# Mutating a minibinder against a bacterial 3-keto-disaccharide hydrolase domain

The target was a bacterial 3-keto-disaccharide hydrolase domain-containing protein.

Target sequence: MRSQSLRACLLALLMGVLPGHLWAAEPISLFDGKTFTGWEGDTAKTWRIEDGSIVGGSLETVVPRNEFLSTVKRYGDFELKVQFKLLGDRKQVNAGVQFRTERIPNHHEVIGYQADIGQGYWGALYDESRRNKVLAQPPAELLAKLVKHDDWNEYTIRCEGPRIRLWLNGTLTVDYTENDPKIPATGIIAVQVHGGAKAKVAYKAITIQELPARNSR

Starting binder: MDFEDLTREELEAAIREAFAGVPSGLFDNPEAFDAFADFMLPFLTDPGFDPDKVDVLELKDALEEEFAELGLEDIVYFDKRAIQRLIDLVNQ

Computed backbone of the complex, before any changes:
């Protein structure tokens, strides 16, 4: 064994950070502000890019159905941040950020968790097209101080195995643990505009930090 | 409530509660409201009805098809969350 080969091996071990995930990856941007690269959905009618934002819907016409713009890539454990602004009649408009989600073949709806946006749903975790209910939500008095109506808000969404936490504008609104092992802990991310109202929603500053998978049984 | 004994009046009250505040169009068009109740009553009172086995997306799609056949497709938005609330209410 030559001394140079041993030193090269030792440097490789010190620099040879274990491939594949013993620590968090660096955060990356999911949206370049200019293109739908890495995203899919109805970019012909529903979704467009305005001033560095993904924009869905319109204040002039009713959104005819729920529409989702989704990542191509799937994610397991992560910390996701999304800035968003919801416009329209506050009694009627809704939007959301999907995660650990699946597209339904040949259908516009999706199945998965939503960090929800809109009256009655701000800061809540909703189970879209599966249990069809709010799984957890903050008290209304907390939300009165947090929600920036007709302005930019930020969700932080953190998934660590079965544990799901939501922050709205830096305040924890949900700390939920999924107890059903049949529910997947992986999936796509999407942004939503909800049907039924004249709603316009913008999403920007979408970043994700993939986290090391927790040991499972 | 026994859903097999659900009356039209009870269903209509549950619809108004489940769709309260929802921009559905149901309350702006009496013909659409009646068509929705006409569809839902036999569905909810069928002896084989099981609320735990309802696929809300299939039900929503079936309602949209029925309304399209009636010429009402552009009048009503069937909010999936409101449909789920209706099912929950009539099975209390």

All structures and binding outcomes here were computed, not measured.

## Glutamate in place of Lys80

This charge reversal in the binder's helix 4 brought a predicted gain, making the mutant the incumbent, or best design so far. Lys80 had formed salt bridges with target Glu109 and Glu128 and a hydrogen bond with Ser129. Glutamate instead hydrogen-bonded to target Asn66 and His194. These bonds may have outweighed the repulsion from the two nearby acids.

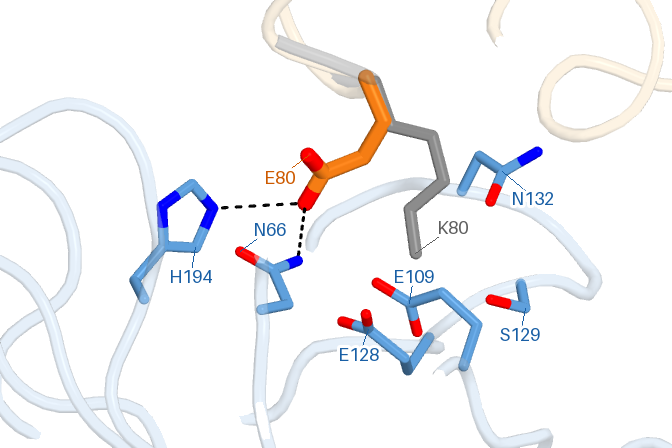
Glutamate (orange) in place of Lys80 (gray), with target Asn66, Glu109, Glu128 and His194 in blue. These views use one predicted model apiece and draw its polar contacts as dashes; only those that persist from model to model count as bonds in the text.

## Serine in place of Pro23, leucine of Tyr77, histidine of Asp79 and threonine of Gln84

Together these mutations caused a large predicted loss, and the mutant could not be placed reliably on the target. In the incumbent, loop residue Tyr77 hydrogen-bonded to target Asn66 and lay against Gly195 and Gly196. Glycines expose backbone that suits a flat ring, which leucine lacks, although any of the mutations could have contributed.

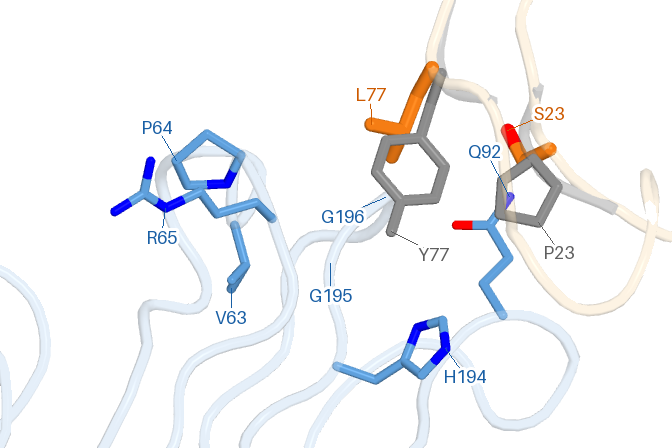
Leucine in place of Tyr77 and serine of Pro23, overlaid on the incumbent's pose near target Gln92, Gly195 and Gly196.

## Serine in place of Gly21, tryptophan of Tyr77, glutamate of Asp79 and glutamine of Arg81

The predicted loss was large, leaving no trustworthy bound structure. From helix 4, Arg81 had formed salt bridges with target Asp116 and Glu128, hydrogen-bonded to Gln114 and rested against Tyr121 and Tyr126. Neutral glutamine probably suited this acidic, aromatic pocket poorly, but its effect was inseparable from the three loop mutations.

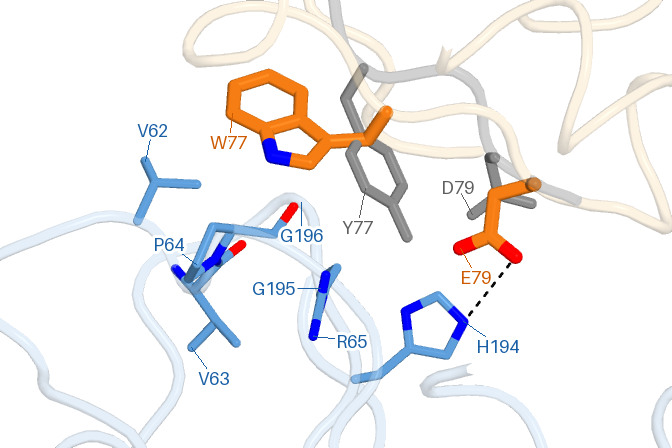
Tryptophan in place of Tyr77 and glutamate of Asp79, near target Pro64, His194 and Gly195.

## Arginine in place of Gln84

A predicted loss followed this helix 4 mutation. Arginine still touched target Asn132, as binder Val56 now did, but glutamine's hydrogen bond to that residue disappeared, a plausible source of the cost.

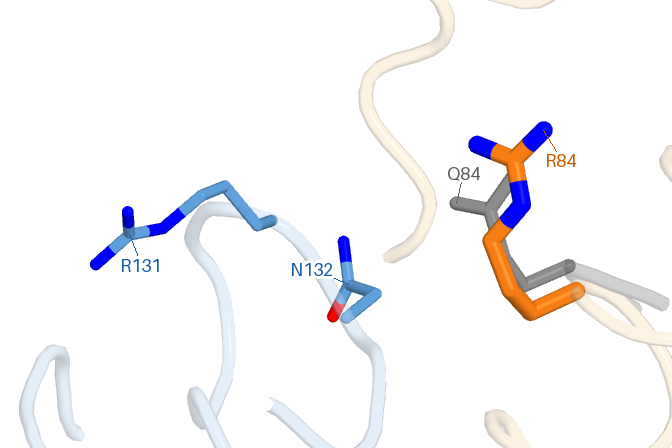
Arginine in place of Gln84, beside target Arg131 and Asn132.

## Proline in place of Ala82

Proline here produced a predicted loss. Neither residue steadily touched the target, yet the hydrogen bonds from binder Glu80 to target His194 and binder Gln84 to target Asn132 vanished, while binder Asp79 engaged His194. Proline's constrained backbone may have shifted helix 4.

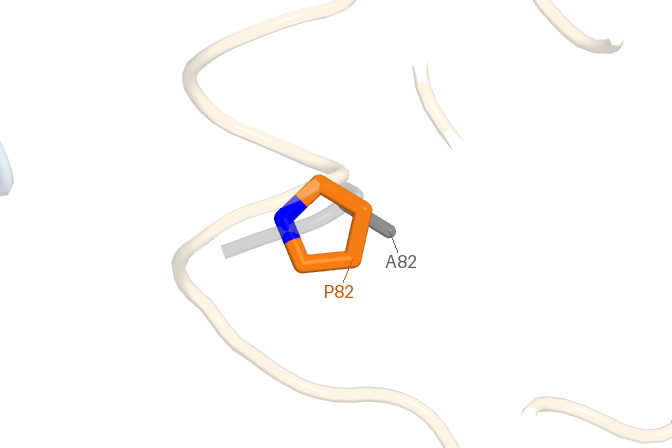
Proline in place of Ala82, with no target residue close enough to show.

## Isoleucine in place of Leu57

Predicted binding was essentially unchanged, so the incumbent stayed. On helix 3, isoleucine kept leucine's contacts with target His107 and Glu109 and reached Ser129, while binder Lys60 gained a salt bridge to Glu109. The extra contacts brought no evident advantage.

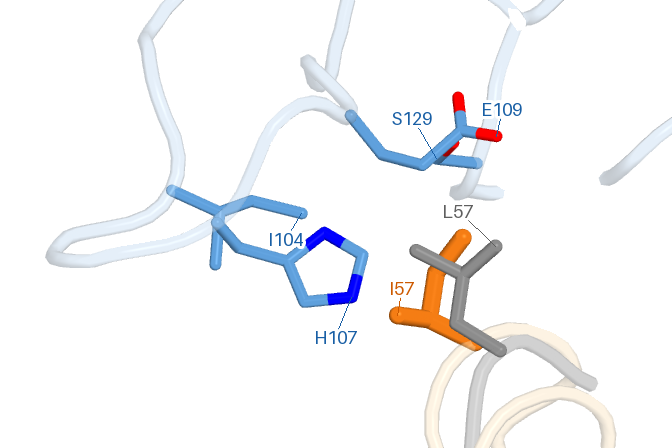
Isoleucine in place of Leu57, among target Ile104, His107, Glu109 and Ser129.

## Serine in place of Asp55, lysine of Leu70, glutamine of Glu80 and proline of Ala82

This combination yielded a predicted gain and became the incumbent. Only position 80 steadily contacted the target: glutamine traded the bonds to target Asn66 and His194 for one to Ser129, and removed a negative charge beside Glu109 and Glu128. Binder Asp79 now hydrogen-bonded to His194. Relief of repulsion was a plausible explanation, though no mutation could be credited individually, and Pro82 alone had been unfavorable.

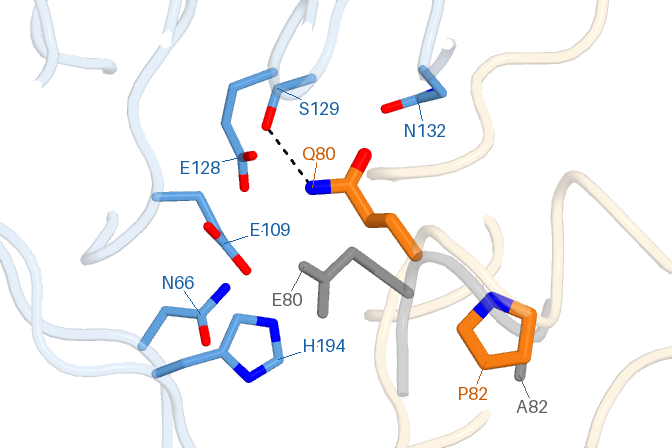
Glutamine in place of Glu80 and proline of Ala82, with target Glu109, Glu128, Ser129 and His194.

## Valine in place of Leu57

Valine made little predicted difference and was not kept. It retained contact with target His107 and exchanged Glu109 for Ile104 and Ser129. This helix 3 site apparently tolerated several aliphatic shapes.

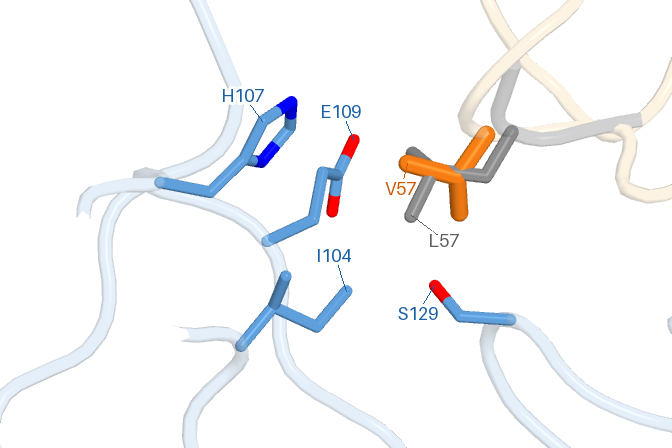
Valine in place of Leu57, near target Ile104, His107, Glu109 and Ser129.

## Leucine in place of Pro23, alanine of Ile75 and arginine of Gln84

A predicted gain carried all three mutations into the incumbent. Leu23 lay against target Gln92 as proline had, while loop position 75 still lacked steady contact. New hydrogen bonds joined the binder's Gly21 backbone to target Gln92 and binder Tyr77 to the target's Gly195 backbone, perhaps because the loops could settle differently. Arg84, earlier unfavorable alone, touched target Asn132 and sat near the similarly charged Lys133, so it may simply have been carried along.

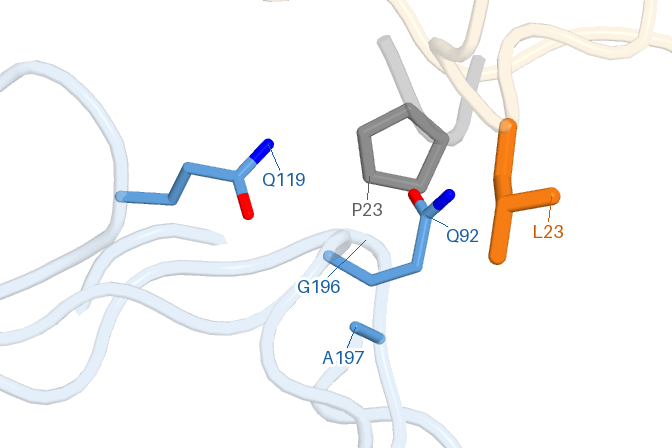
Leucine in place of Pro23, near target Gln92, Gly196 and Ala197.

## Glutamine in place of Tyr77, leucine of Asp79 and tryptophan of Arg81

This mutant suffered a large predicted loss, and its binding mode was uncertain. It gave up the ring against target Gly195 and Gly196, the carboxylate bonded to His194 and the charge paired with Asp116 and Glu128. Any of these might have mattered.

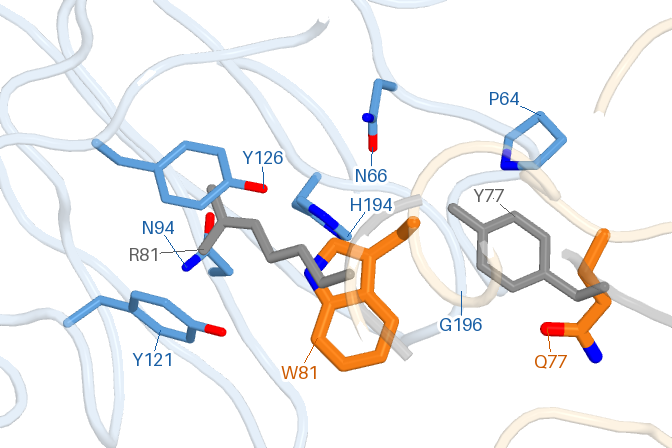
Tryptophan in place of Arg81 and glutamine of Tyr77, overlaid on the incumbent's pose near target Tyr121, Tyr126 and Gly196.

## Tyrosine in place of Leu23, methionine of Leu57 and glutamate of Tyr77

The result was a large predicted loss. Tyr23 added contacts with target Val62 and Gly196, and Met57 exchanged target Glu109 for Ile104. Glu77 touched target Pro64, abandoning tyrosine's backbone hydrogen bond and glycine contacts. That departure was a likely, though unisolated, cause.

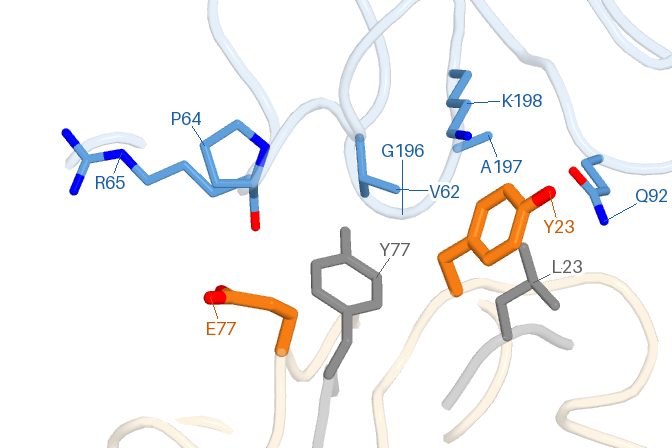
Glutamate in place of Tyr77 and tyrosine of Leu23, with target Val62, Pro64, Gln92 and Gly196.

## Proline in place of Leu23, lysine of Gln80 and lysine of Arg81

These mutations led to a large predicted loss. Lys80 regained its salt bridges, but Lys81, while retaining target Asp116 and both tyrosines, lost Gln114 and Glu128. Its single amino group probably could not span the pocket as arginine's broad guanidinium had. Pro23 still touched target Gln92, but the hydrogen bonds from binder Gly21 and Tyr77 disappeared too.

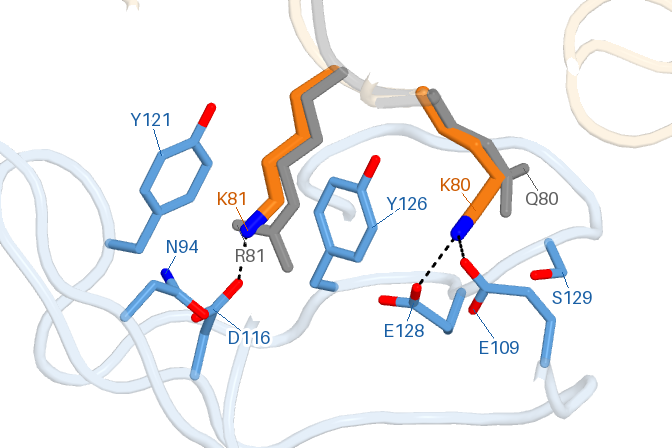
Lysines in place of Arg81 and Gln80, near target Glu109, Asp116 and Glu128.

## Glutamate in place of Asp79

Lengthening this loop side chain by one methylene gave a predicted loss. Glutamate touched target His194 without aspartate's hydrogen bond, and the bonds from binder Gly21 to target Gln92 and binder Arg81 to target Gln114 also went. With charge unchanged, reach appeared to matter.

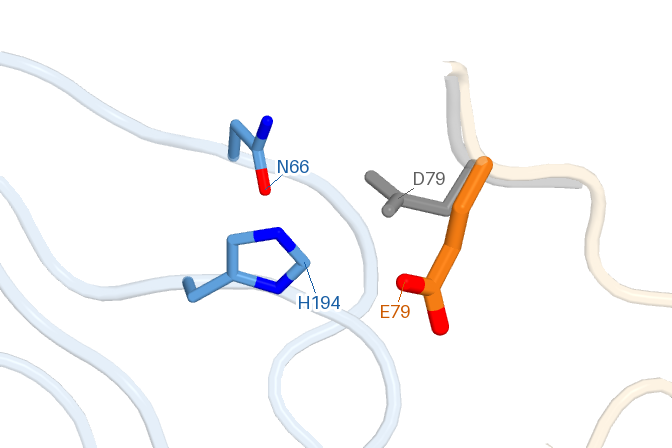
Glutamate in place of Asp79, beside target Asn66 and His194.

## Leucine in place of Val56, glutamate of Asp61 and methionine of Tyr77

A large loss was predicted for this mutant. On helix 3, Leu56 still touched target Asn132, and Glu61 kept the hydrogen bond to target His107 but not the packing. Met77 touched target Gly195 but lost the bond to its backbone and the contact with Gly196, again suggesting that tyrosine's ring and hydroxyl were hard to replace.

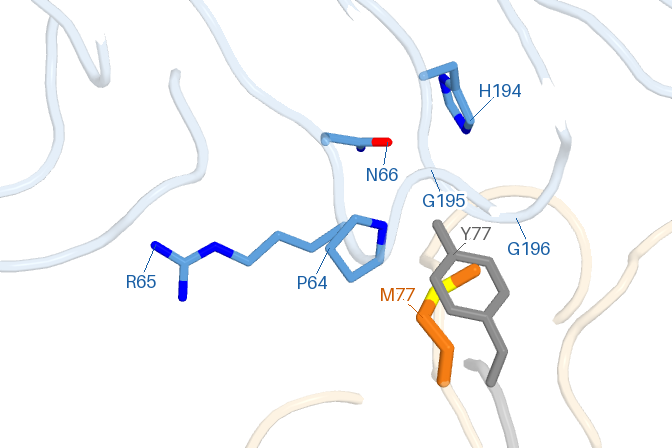
Methionine in place of Tyr77, near target Asn66, Gly195 and Gly196.

## Serine in place of Asp61, glutamine of Arg81 and glutamate of Asp88

This set incurred a large predicted loss, and no dependable complex emerged. Asp88, on helix 4, had only grazed target Lys133. Removing Arg81's charge or disturbing Asp61's bond to target His107 therefore seemed the likelier cause.

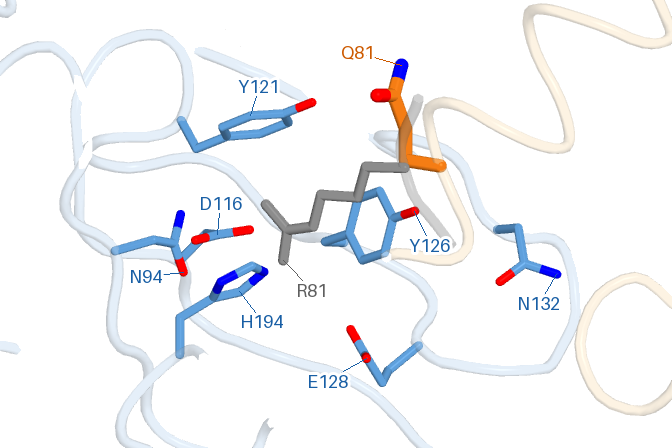
Glutamine in place of Arg81, among target Asp116, Tyr121, Tyr126 and Glu128.

## Aspartate in place of Leu23, proline of Gln80 and lysine of Arg81

The mutant showed a large predicted loss and could not be positioned with confidence. Proline could not supply Gln80's hydrogen bonds to target Ser129 and Asn132, aspartate put a charge where leucine had met target Gln92, and lysine lacked arginine's guanidinium. Their separate costs remained unknown.

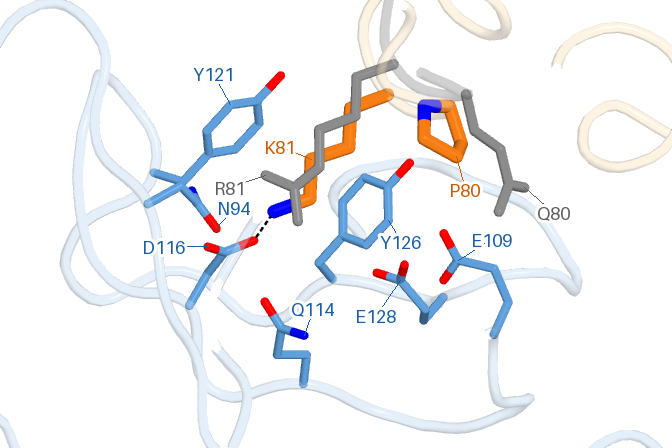
Lysine in place of Arg81 and proline of Gln80, with target Gln114, Asp116 and Glu128.

## What the predictions favored

The best design came from the mutant that introduced Leu23, Ala75 and Arg84, and it also carried Ser55, Lys70, Gln80 and Pro82. It showed a large predicted gain over the start, with a confidently modelled interface.

Final binder: MDFEDLTREELEAAIREAFAGVLSGLFDNPEAFDAFADFMLPFLTDPGFDPDKVSVLELKDALEEEFAEKGLEDAVYFDQRPIRRLIDLVNQ

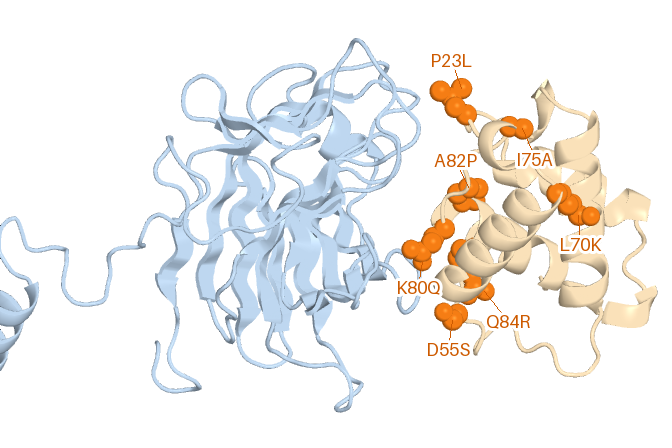
The final complex, with the target pale blue, the binder pale orange and side chains differing from the start as orange spheres.

The predictions favored arginine at binder position 81, spanning target Gln114, Asp116 and Glu128 beside Tyr121 and Tyr126, and tyrosine at 77, against target Gly195 and Gly196. Every mutant replacing either had a large predicted loss, although each carried other mutations too.

Between them, position 79 favored short aspartate for bonding to target His194. At 80, glutamate outperformed lysine despite the neighboring acids, and the best design held neutral, polar glutamine. Farther out, position 57 accepted leucine, isoleucine or valine, Asp61 bonded to target His107, and the loop bearing Gly21 and Leu23 met target Gln92.

The predictions argued against replacing Tyr77 or Arg81, lengthening Asp79, or choosing Lys80 merely for its salt bridges. Pro82 and Arg84 were unfavorable alone and were supported only within their combinations.